# Side-chain swaps in a nanobody against the molybdopterin synthase sulfur carrier subunit

The nanobody in this study covered a surface of strands and loops on the molybdopterin synthase sulfur carrier subunit from Galdieria, reaching from a helix near the N-terminus to the C-terminal tail. All structures were modelled, and effects on binding were predicted from them rather than measured.

Target sequence: MTTCCEVTILLFASAKEAMKCSRLQLVVSHSTCVRELVNQILPKEYPALTEFLKFSQIALNCEYIDKDSNHLLQQGDEIAIIVPVSGG

Starting nanobody sequence: QVQLQESGGGLVQPGGSLRLSCIASGRTSSNTPTGWFRQVPGKERTFVSGINSRSGSTYYVNSVKGRFTISRDRAKNTVYLQMNSLKPEDTAVYYCAALDMERASDYWGQGTQVTVSS

Modelled complex:
């Protein structure tokens, strides 16, 4: 068991355009859950995502999941920020 | 590239039913979940329901649980949204989306109008 894990944030549509990348790598503690990632960590680390996170649906490893889920993140997890407006 | 076309919208009375279809053409990756979103004029497009193409797992927002059912016919490359017990608040343009997780690419249909009114 490690004290940290690395996760990937997948960006779609206007979030991808705003951040000028489709993927972000982020290191979190081994006790971090989806709710903390979405509501606390991502807005703090990437303020430009804050507005997108408000209306986005989330997927964890291609499975749709609630933004307030207590599911713990694991090494190599992929979290998709599914913005409902196409960025092209 | 994926092209999506919705159909099945229309005008129905409260309590009625409609079935929406989303036909995909073009190539999809193995990690391309499909979902339905809806938009009321002047508001943000919001998620309604989705289906994972690999696992078959379904997801529904609370406001539609028990009334809407998402399903897939892989032979026809079609995803369905069966909408029962429709309410006026379900009135919206419904969009299907395919979300290619590998390429971080999203594909959207043009939308189909659903109107629930007496």
């Amino acid at each position: 068991m490690t004290t940290c894990c690395e996760v990937t944030i997948l960006l779609f549509a206007s979030a991808k355009e705003a951040m000028k990348c489709s993927r972000l790598q982020l290191v979190v503690s081994h006790s971090t859950c989806v709710r903390e990632l979405v509501n606390q960590i991502l807005p703090k680390e990437y303020p430009a995502l804050t507005e997108f996170l408000k209306f986005s649906q989330i997927a964890l490893n291609c499975e749709y999941i609630d933004k307030d889920s207590n599911h713990l993140l694991q090494q190599g997890d992929e979290i998709a920020i599914i913005v409902p407006v196409s960025g092209g | 590239q994926v092209q999506l076309q919705e159909s099945g919208g229309g005008l129905v009375q409260p309590g009625g039913s409609l079935r929406l279809s989303c036909i995909a053409s073009g190539r999809t990756s193995s990690n391309t979940p499909t979902g339905w979103f809806r938009q009321v004029p002047g508001k943000e497009r919001t998620f309604v329901s989705g289906i994972n193409s690999r696992s078959g797992s379904t997801y529904y927002v609370n406001s539609v649980k028990g009334r809407f059912t998402i399903s897939r016919d892989r032979a026809k490359n079609t995803v369905y949204l069966q909408m029962n017990s429709l309410k006026p608040e379900d009135t919206a343009v419904y969009y299907c989306a395919a979300l290619d997780m590998e390429r971080a690419s999203d594909y959207w249909g043009q939308g189909t109008q659903v109107t629930v009114s007496s």

Residues are numbered sequentially along each chain, not by an antibody scheme. At the start, the binder's CDR1 and CDR2 lay against the target's Cys62–Asp66 loop, CDR3 reached the strand bearing Leu10 and Phe12, and the framework covered Pro84. Each variant carried a single swap in the binder and was compared with the parent, the best design up to that point.

## 1. p.Asn52Tyr

Asn52 in CDR2 hydrogen-bonded to the backbone of target Cys62 and packed against Glu63. With p.Asn52Tyr in place, predicted binding was far weaker than for the parent, which was kept. The variant could not be positioned reliably on the target. The large ring probably did not fit where the small amide had bonded.

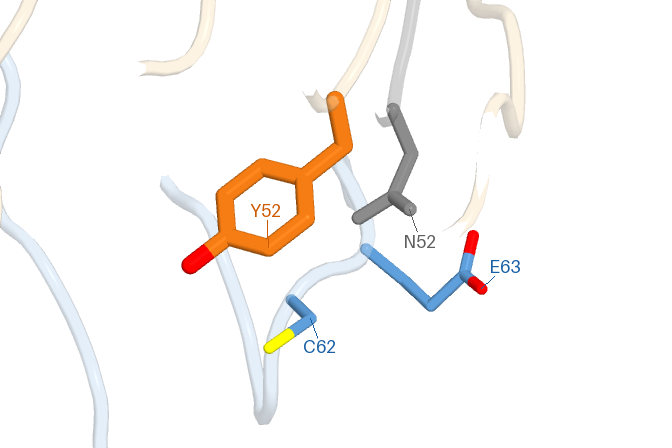
The p.Asn52Tyr swap beside target Cys62 and Glu63, with the old side chain in gray, the new one in orange and target residues in blue. Throughout, dashed lines are the polar contacts of just the one model drawn; a bond that most other predictions lack is treated as absent in the text.

## 2. p.Asp106Ser

Asp106 in CDR3 lay against target Phe12 and Ala13, bonding to the Ala13 backbone. Predicted affinity improved with p.Asp106Ser, and this variant became the parent. Serine only grazed target Phe12 and Val85, while binder Ala104 gained contact with target Leu10. Removing a charge from nonpolar surroundings, or letting the loop resettle, may have outweighed the lost hydrogen bond.

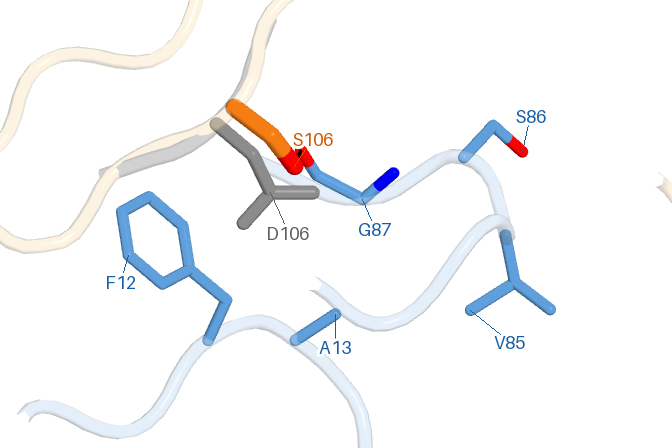
The p.Asp106Ser swap with target Phe12, Ala13 and Val85.

## 3. p.Thr34Glu

Thr34 in CDR1 made a backbone hydrogen bond to target Tyr64. Compared with the parent, p.Thr34Glu was predicted to preserve affinity, and it was not adopted. The bond survived, as suits a main-chain contact. Elsewhere, binder Glu44 met target Phe55, and binder Leu99 left Tyr64.

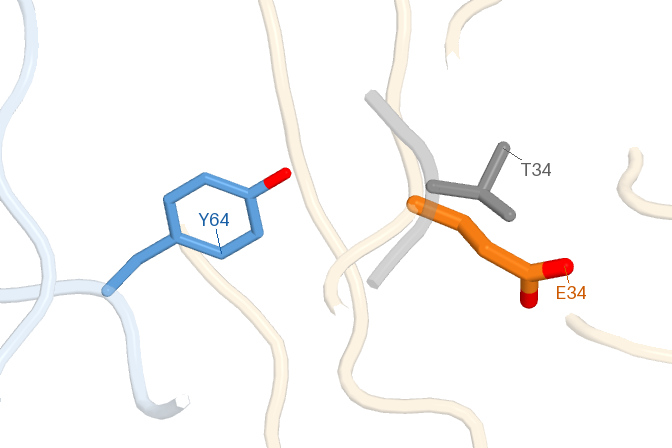
The p.Thr34Glu swap with target Tyr64.

## 4. p.Asn52Leu

In this parent, Asn52 hydrogen-bonded to both target Glu63 and the Cys62 backbone. The p.Asn52Leu variant's modelled engagement with the target faded sharply, and it was dropped. No dependable binding arrangement emerged. Leucine is close to asparagine in size but has no side-chain hydrogen bonding, so polarity probably mattered here as well as fit.

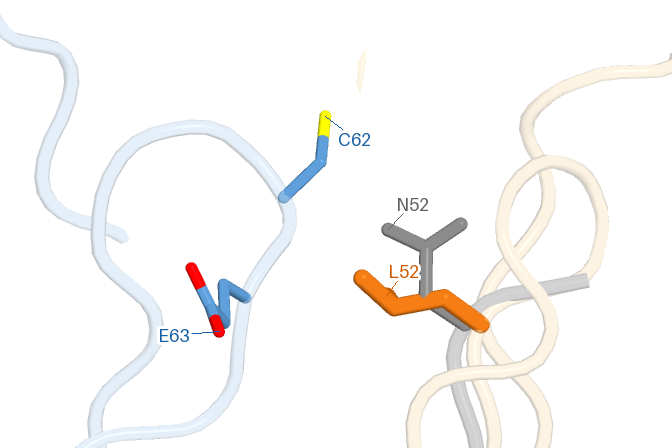
The p.Asn52Leu swap with target Cys62 and Glu63.

## 5. p.Asn31Ile

Asn31 in CDR1 rested on target Cys62. With p.Asn31Ile in place, predicted binding was about the same, so the parent stayed. Isoleucine made no consistent contact, but binder Thr32 took over at Cys62, perhaps compensating. Binder Thr34 and Leu99 lost their contacts with target Tyr64, and binder Met101 left target Phe12.

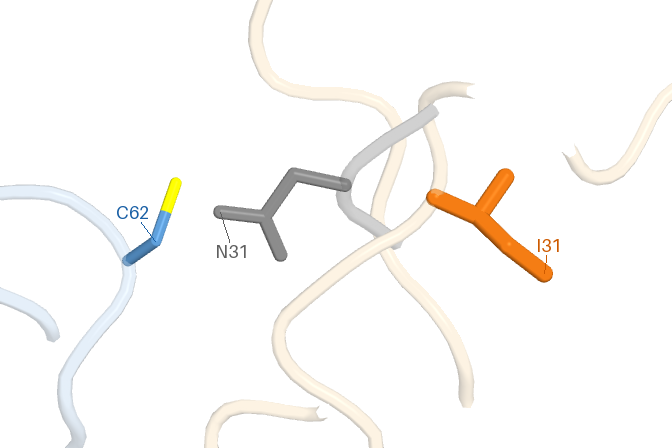
The p.Asn31Ile swap with target Cys62.

## 6. p.Ala104Val

Ala104 in CDR3 touched target Leu10 and made a backbone hydrogen bond to Lys16. For p.Ala104Val, predicted affinity improved over the parent, and the swap was carried forward. Valine kept both contacts and also reached target Leu11, Phe12 and Ser22, although binder Leu99 left Phe12. Its branched side chain probably filled a largely hydrophobic hollow that alanine had left partly empty.

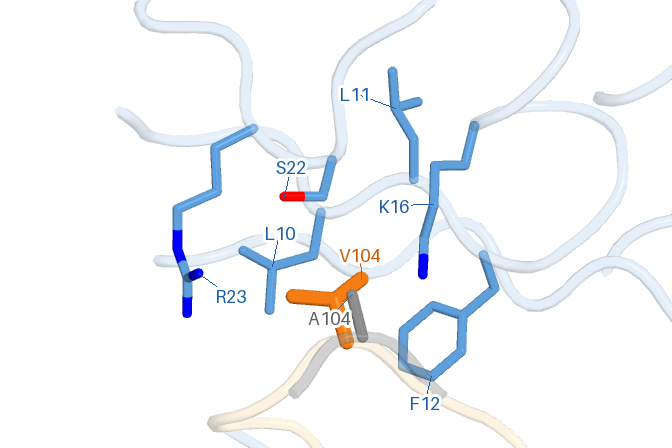
The p.Ala104Val swap with target Leu10, Leu11, Phe12, Lys16 and Ser22.

## 7. p.Glu102Asp

Glu102 in CDR3 bonded through its backbone to target Arg23. The p.Glu102Asp swap was predicted to preserve the parent's affinity and was left out. Aspartate kept the bond, though binder Pro33 lost touch with target Cys62. Shortening the side chain probably mattered little because the main chain made the contact.

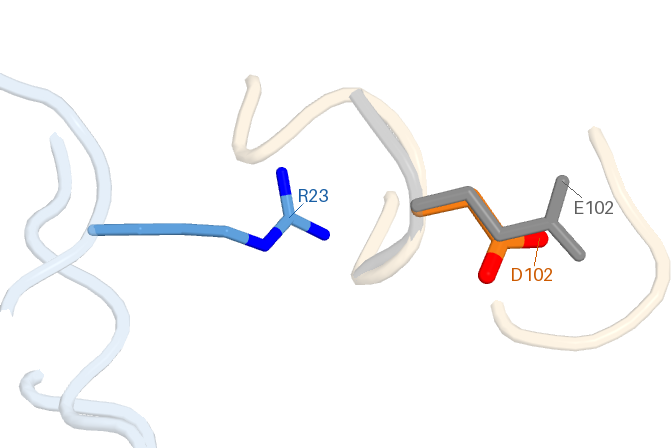
The p.Glu102Asp swap with target Arg23.

## 8. p.Pro33Ile

Pro33 in CDR1 sat against target Cys62 and Tyr64. The p.Pro33Ile variant's engagement with the target was predicted to intensify, making it the new parent. Isoleucine touched the same residues, while binder Gly35 gained a backbone hydrogen bond to Tyr64 and binder Leu99 returned to target Phe12. Releasing proline's backbone constraint while keeping a nonpolar side chain may have let CDR1 seat more closely.

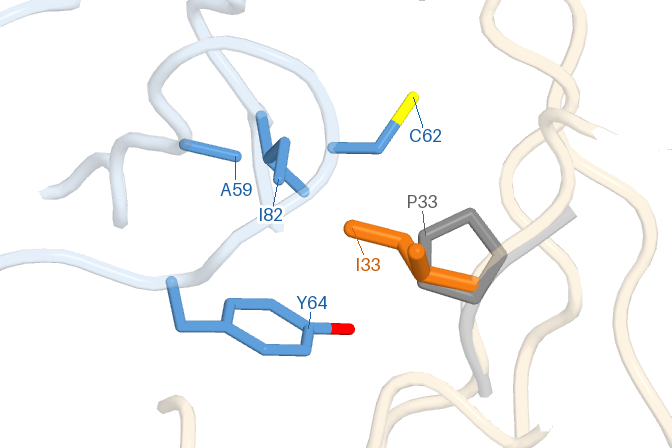
The p.Pro33Ile swap with target Ala59, Cys62, Tyr64 and Ile82.

## 9. p.Val104Gly

Val104 nestled among target Leu10, Leu11, Phe12 and Ser22, with its backbone bonded to Lys16. With p.Val104Gly in place, computed binding was weaker, and valine was kept. Only the backbone bond remained at this position. The hollow was presumably left empty, and a new contact between binder Met101 and target Ile82 did not make up for it.

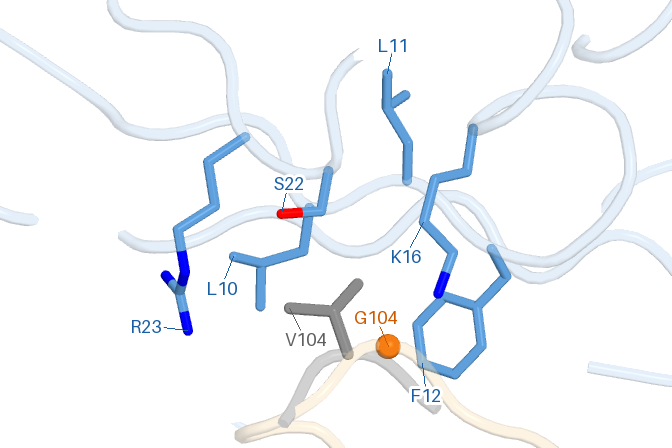
The p.Val104Gly swap with target Leu10, Leu11, Phe12, Lys16 and Ser22.

## 10. p.Ser105Asp

Ser105 in CDR3 only brushed target Phe12 and Lys16. Predicted affinity held at the parent's level with p.Ser105Asp, which was not adopted. Aspartate formed a salt bridge with Lys16, and binder Trp108 bonded to the backbone of target Val85. The bridge may have merely repaid the cost of taking water away from the charged groups.

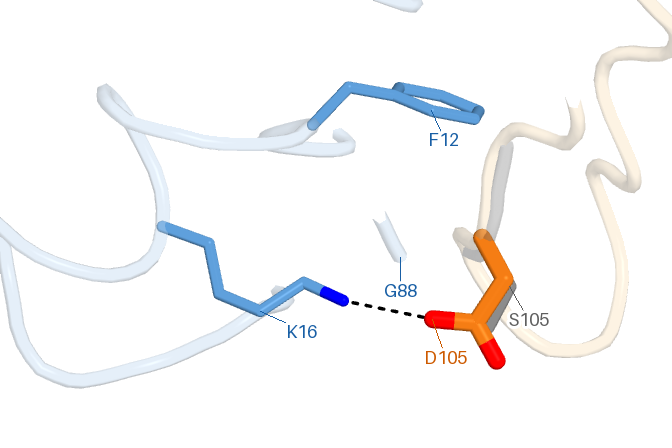
The p.Ser105Asp swap with target Phe12, Lys16 and Gly88.

## 11. p.Gly35Asp

Gly35 in CDR1 made a backbone hydrogen bond to target Tyr64. Compared with the parent, p.Gly35Asp was predicted to reduce affinity greatly, and it was discarded. Aspartate bonded to and pressed against Tyr64, but binder Thr34 lost its bond there. Binder Tyr59 gave up its packing on target Ile65 and its bond to Asp66, bonding to Glu63 instead. A charged side chain in this tight space probably displaced the neighboring contacts.

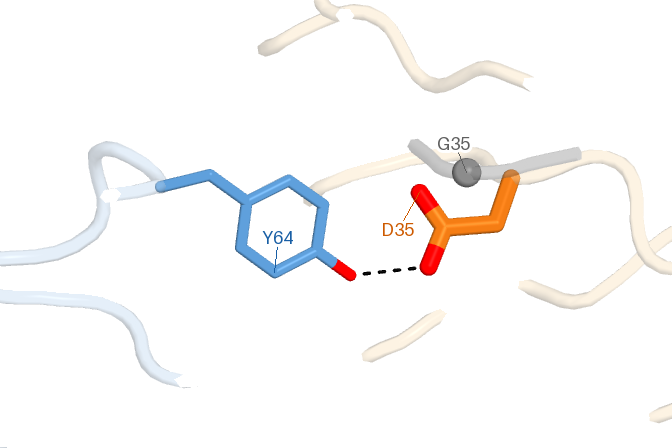
The p.Gly35Asp swap with target Tyr64.

## 12. p.Arg103Tyr

Arg103 in CDR3 made only glancing contact with target Lys16. The p.Arg103Tyr variant's modelled engagement remained steady, and the parent stood. Tyrosine was just as marginal a neighbor to Lys16, suggesting that this side chain faced mostly solvent.

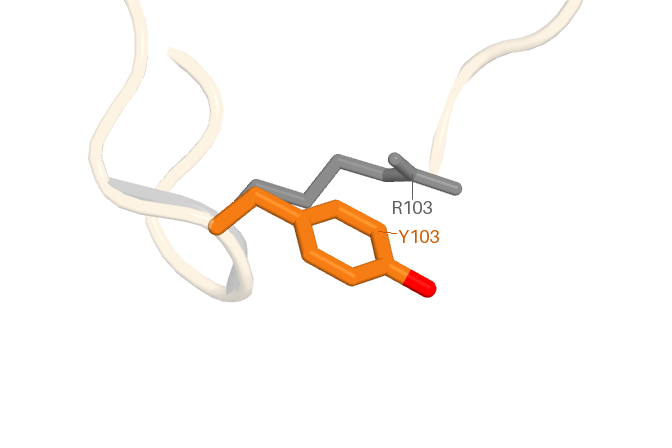
The p.Arg103Tyr swap, with no target residue close enough to be drawn.

## 13. p.Ser105Thr

Ser105 lay at the fringe of target Phe12 and Lys16. With p.Ser105Thr in place, expected binding matched the parent's, so serine stayed. Threonine skimmed the same residues, and its extra methyl group apparently found nothing to fill.

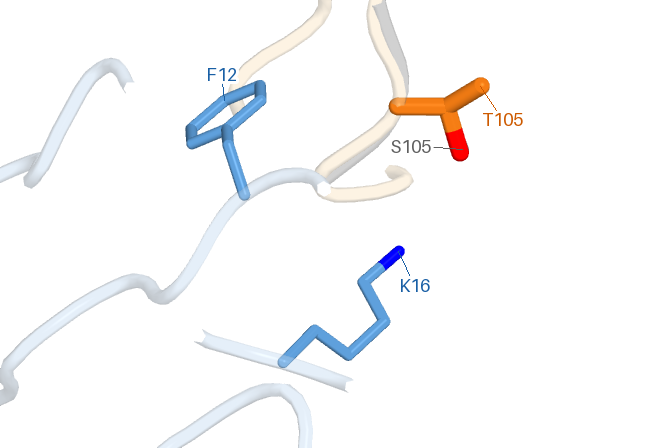
The p.Ser105Thr swap with target Phe12 and Lys16.

## 14. p.Thr34Ile

Thr34 held target Tyr64 through its backbone. For p.Thr34Ile, predicted affinity was retained, and the parent was unchanged. Isoleucine kept the bond and added no packing, so the threonine hydroxyl seemed dispensable.

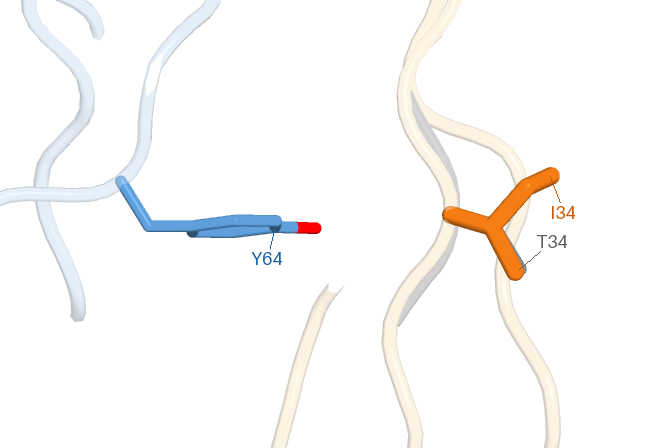
The p.Thr34Ile swap with target Tyr64.

## 15. p.Thr34Lys

The next swap put a positive charge at Thr34, whose backbone bonded to target Tyr64. Relative to the parent, p.Thr34Lys was predicted to preserve affinity and was set aside. Lysine kept that bond, although binder Gly35 lost its own to Tyr64. Tolerance of either charge suggested a side chain pointing away from the target.

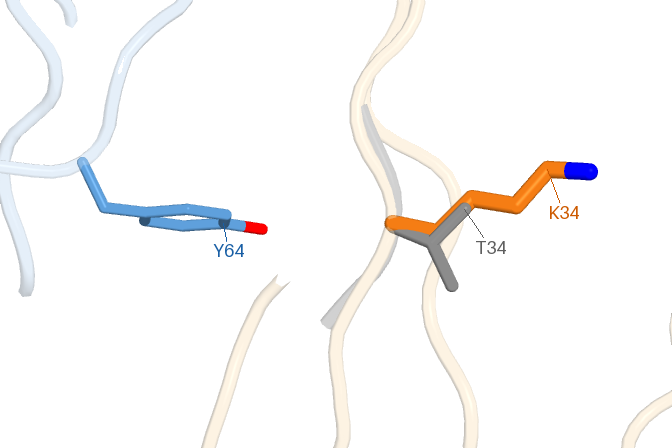
The p.Thr34Lys swap with target Tyr64.

## 16. p.Ser57His

Ser57 in CDR2 hydrogen-bonded to target Glu63. The p.Ser57His variant's engagement was predicted to remain steady, and it was not carried forward. Histidine kept the bond and added packing against Glu63, perhaps at a spot too exposed for this to count.

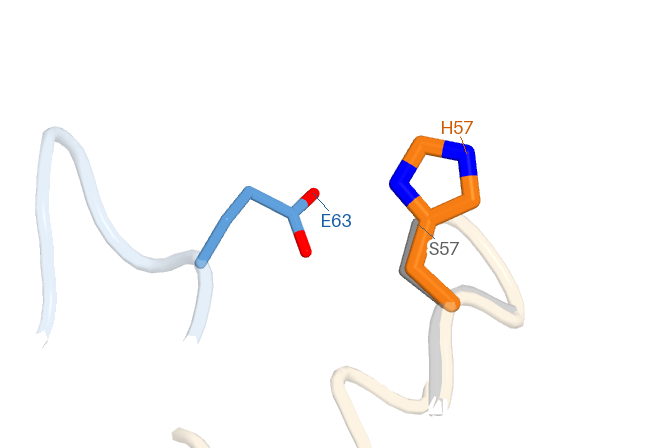
The p.Ser57His swap with target Glu63.

## 17. p.Val104Tyr

Val104 contacted target Leu10, Leu11, Phe12 and Ser22, and bonded to Lys16 through its backbone. With p.Val104Tyr in place, predicted binding was weaker, so the parent was kept. Tyrosine held on to Leu10, Ser22 and Lys16 but traded Leu11 and Phe12 for packing and a hydrogen bond with target Arg23. Binder Met101 and Glu102 lost their backbone bonds to Arg23. The ring was probably too large for the hollow and pushed CDR3 out of place.

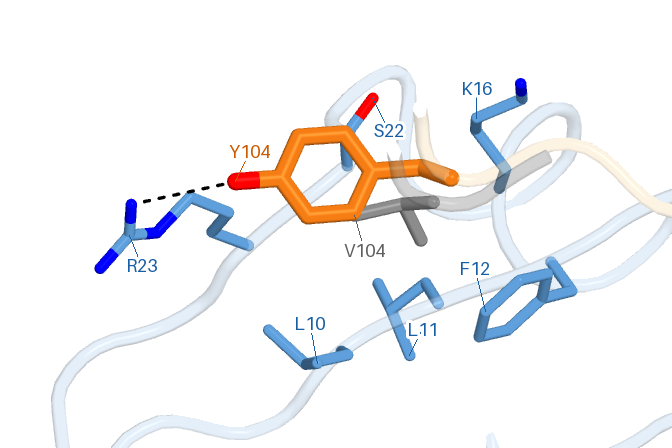
The p.Val104Tyr swap with target Leu10, Leu11, Phe12, Lys16, Ser22 and Arg23.

## 18. p.Thr34Val

Thr34, bonded by its backbone to target Tyr64, was exchanged for the similarly shaped valine. Computed affinity stayed level with p.Thr34Val, which was not adopted. The bond persisted, and binder Arg45 gained contact with target Val85. Again, the main chain appeared to do the work at this position.

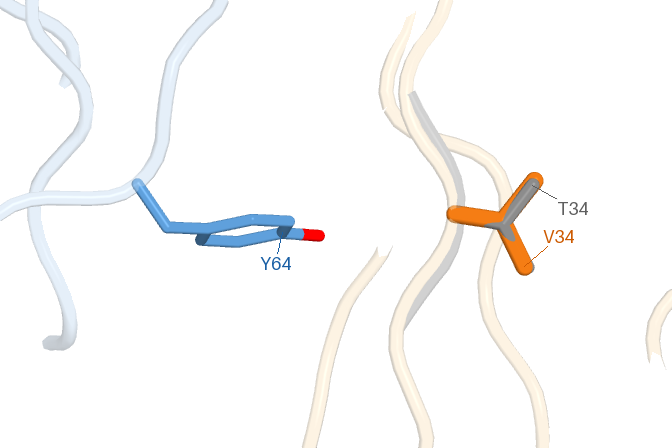
The p.Thr34Val swap with target Tyr64.

## 19. p.Ser57Thr

Binder Ser57 offered a hydrogen bond to target Glu63. Compared with the parent, p.Ser57Thr was predicted to preserve affinity, and serine remained. Threonine leaned on Glu63 without bonding to it, suggesting that this particular bond contributed little.

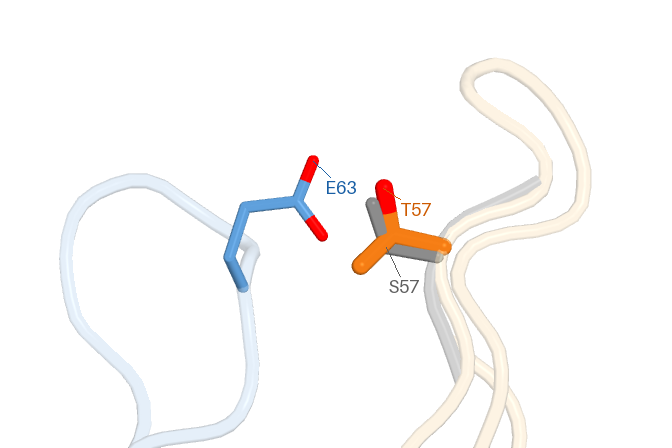
The p.Ser57Thr swap with target Glu63.

## The resulting design

The best design combined p.Asp106Ser, p.Ala104Val and p.Pro33Ile. It was predicted to bind far better than the starting nanobody, and its interface was modelled with confidence.

Final nanobody sequence: QVQLQESGGGLVQPGGSLRLSCIASGRTSSNTITGWFRQVPGKERTFVSGINSRSGSTYYVNSVKGRFTISRDRAKNTVYLQMNSLKPEDTAVYYCAALDMERVSSYWGQGTQVTVSS

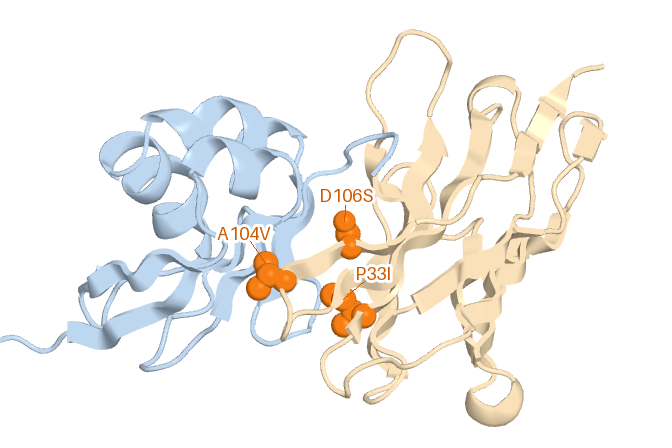
The whole final complex, with the target in pale blue, the binder in pale orange and side chains that differ from the start as orange spheres.

## What this target wants from a binder

At the target's Leu10–Phe12 strand, the predictions favored a compact, branched hydrophobic side chain at binder position 104: valine outdid alanine, glycine and tyrosine. Nearby, serine was preferred to aspartate at binder position 106.

At the target's Cys62–Asp66 loop, they favored isoleucine over proline at binder position 33, glycine over aspartate at 35, and a small hydrogen-bonding asparagine at 52. Binder Phe47, Tyr59, Leu99 and Met101 supplied further packing, as did Phe37, Arg45 and Trp108 around target Pro84, but these were never varied.

Binder positions 31, 34, 57, 102, 103 and 105 tolerated the swaps tried without predicted gain, even when a salt bridge formed. The predictions argued against emptying or overfilling position 104, putting an acidic side chain at 35, and replacing Asn52 with a bulky or nonpolar residue.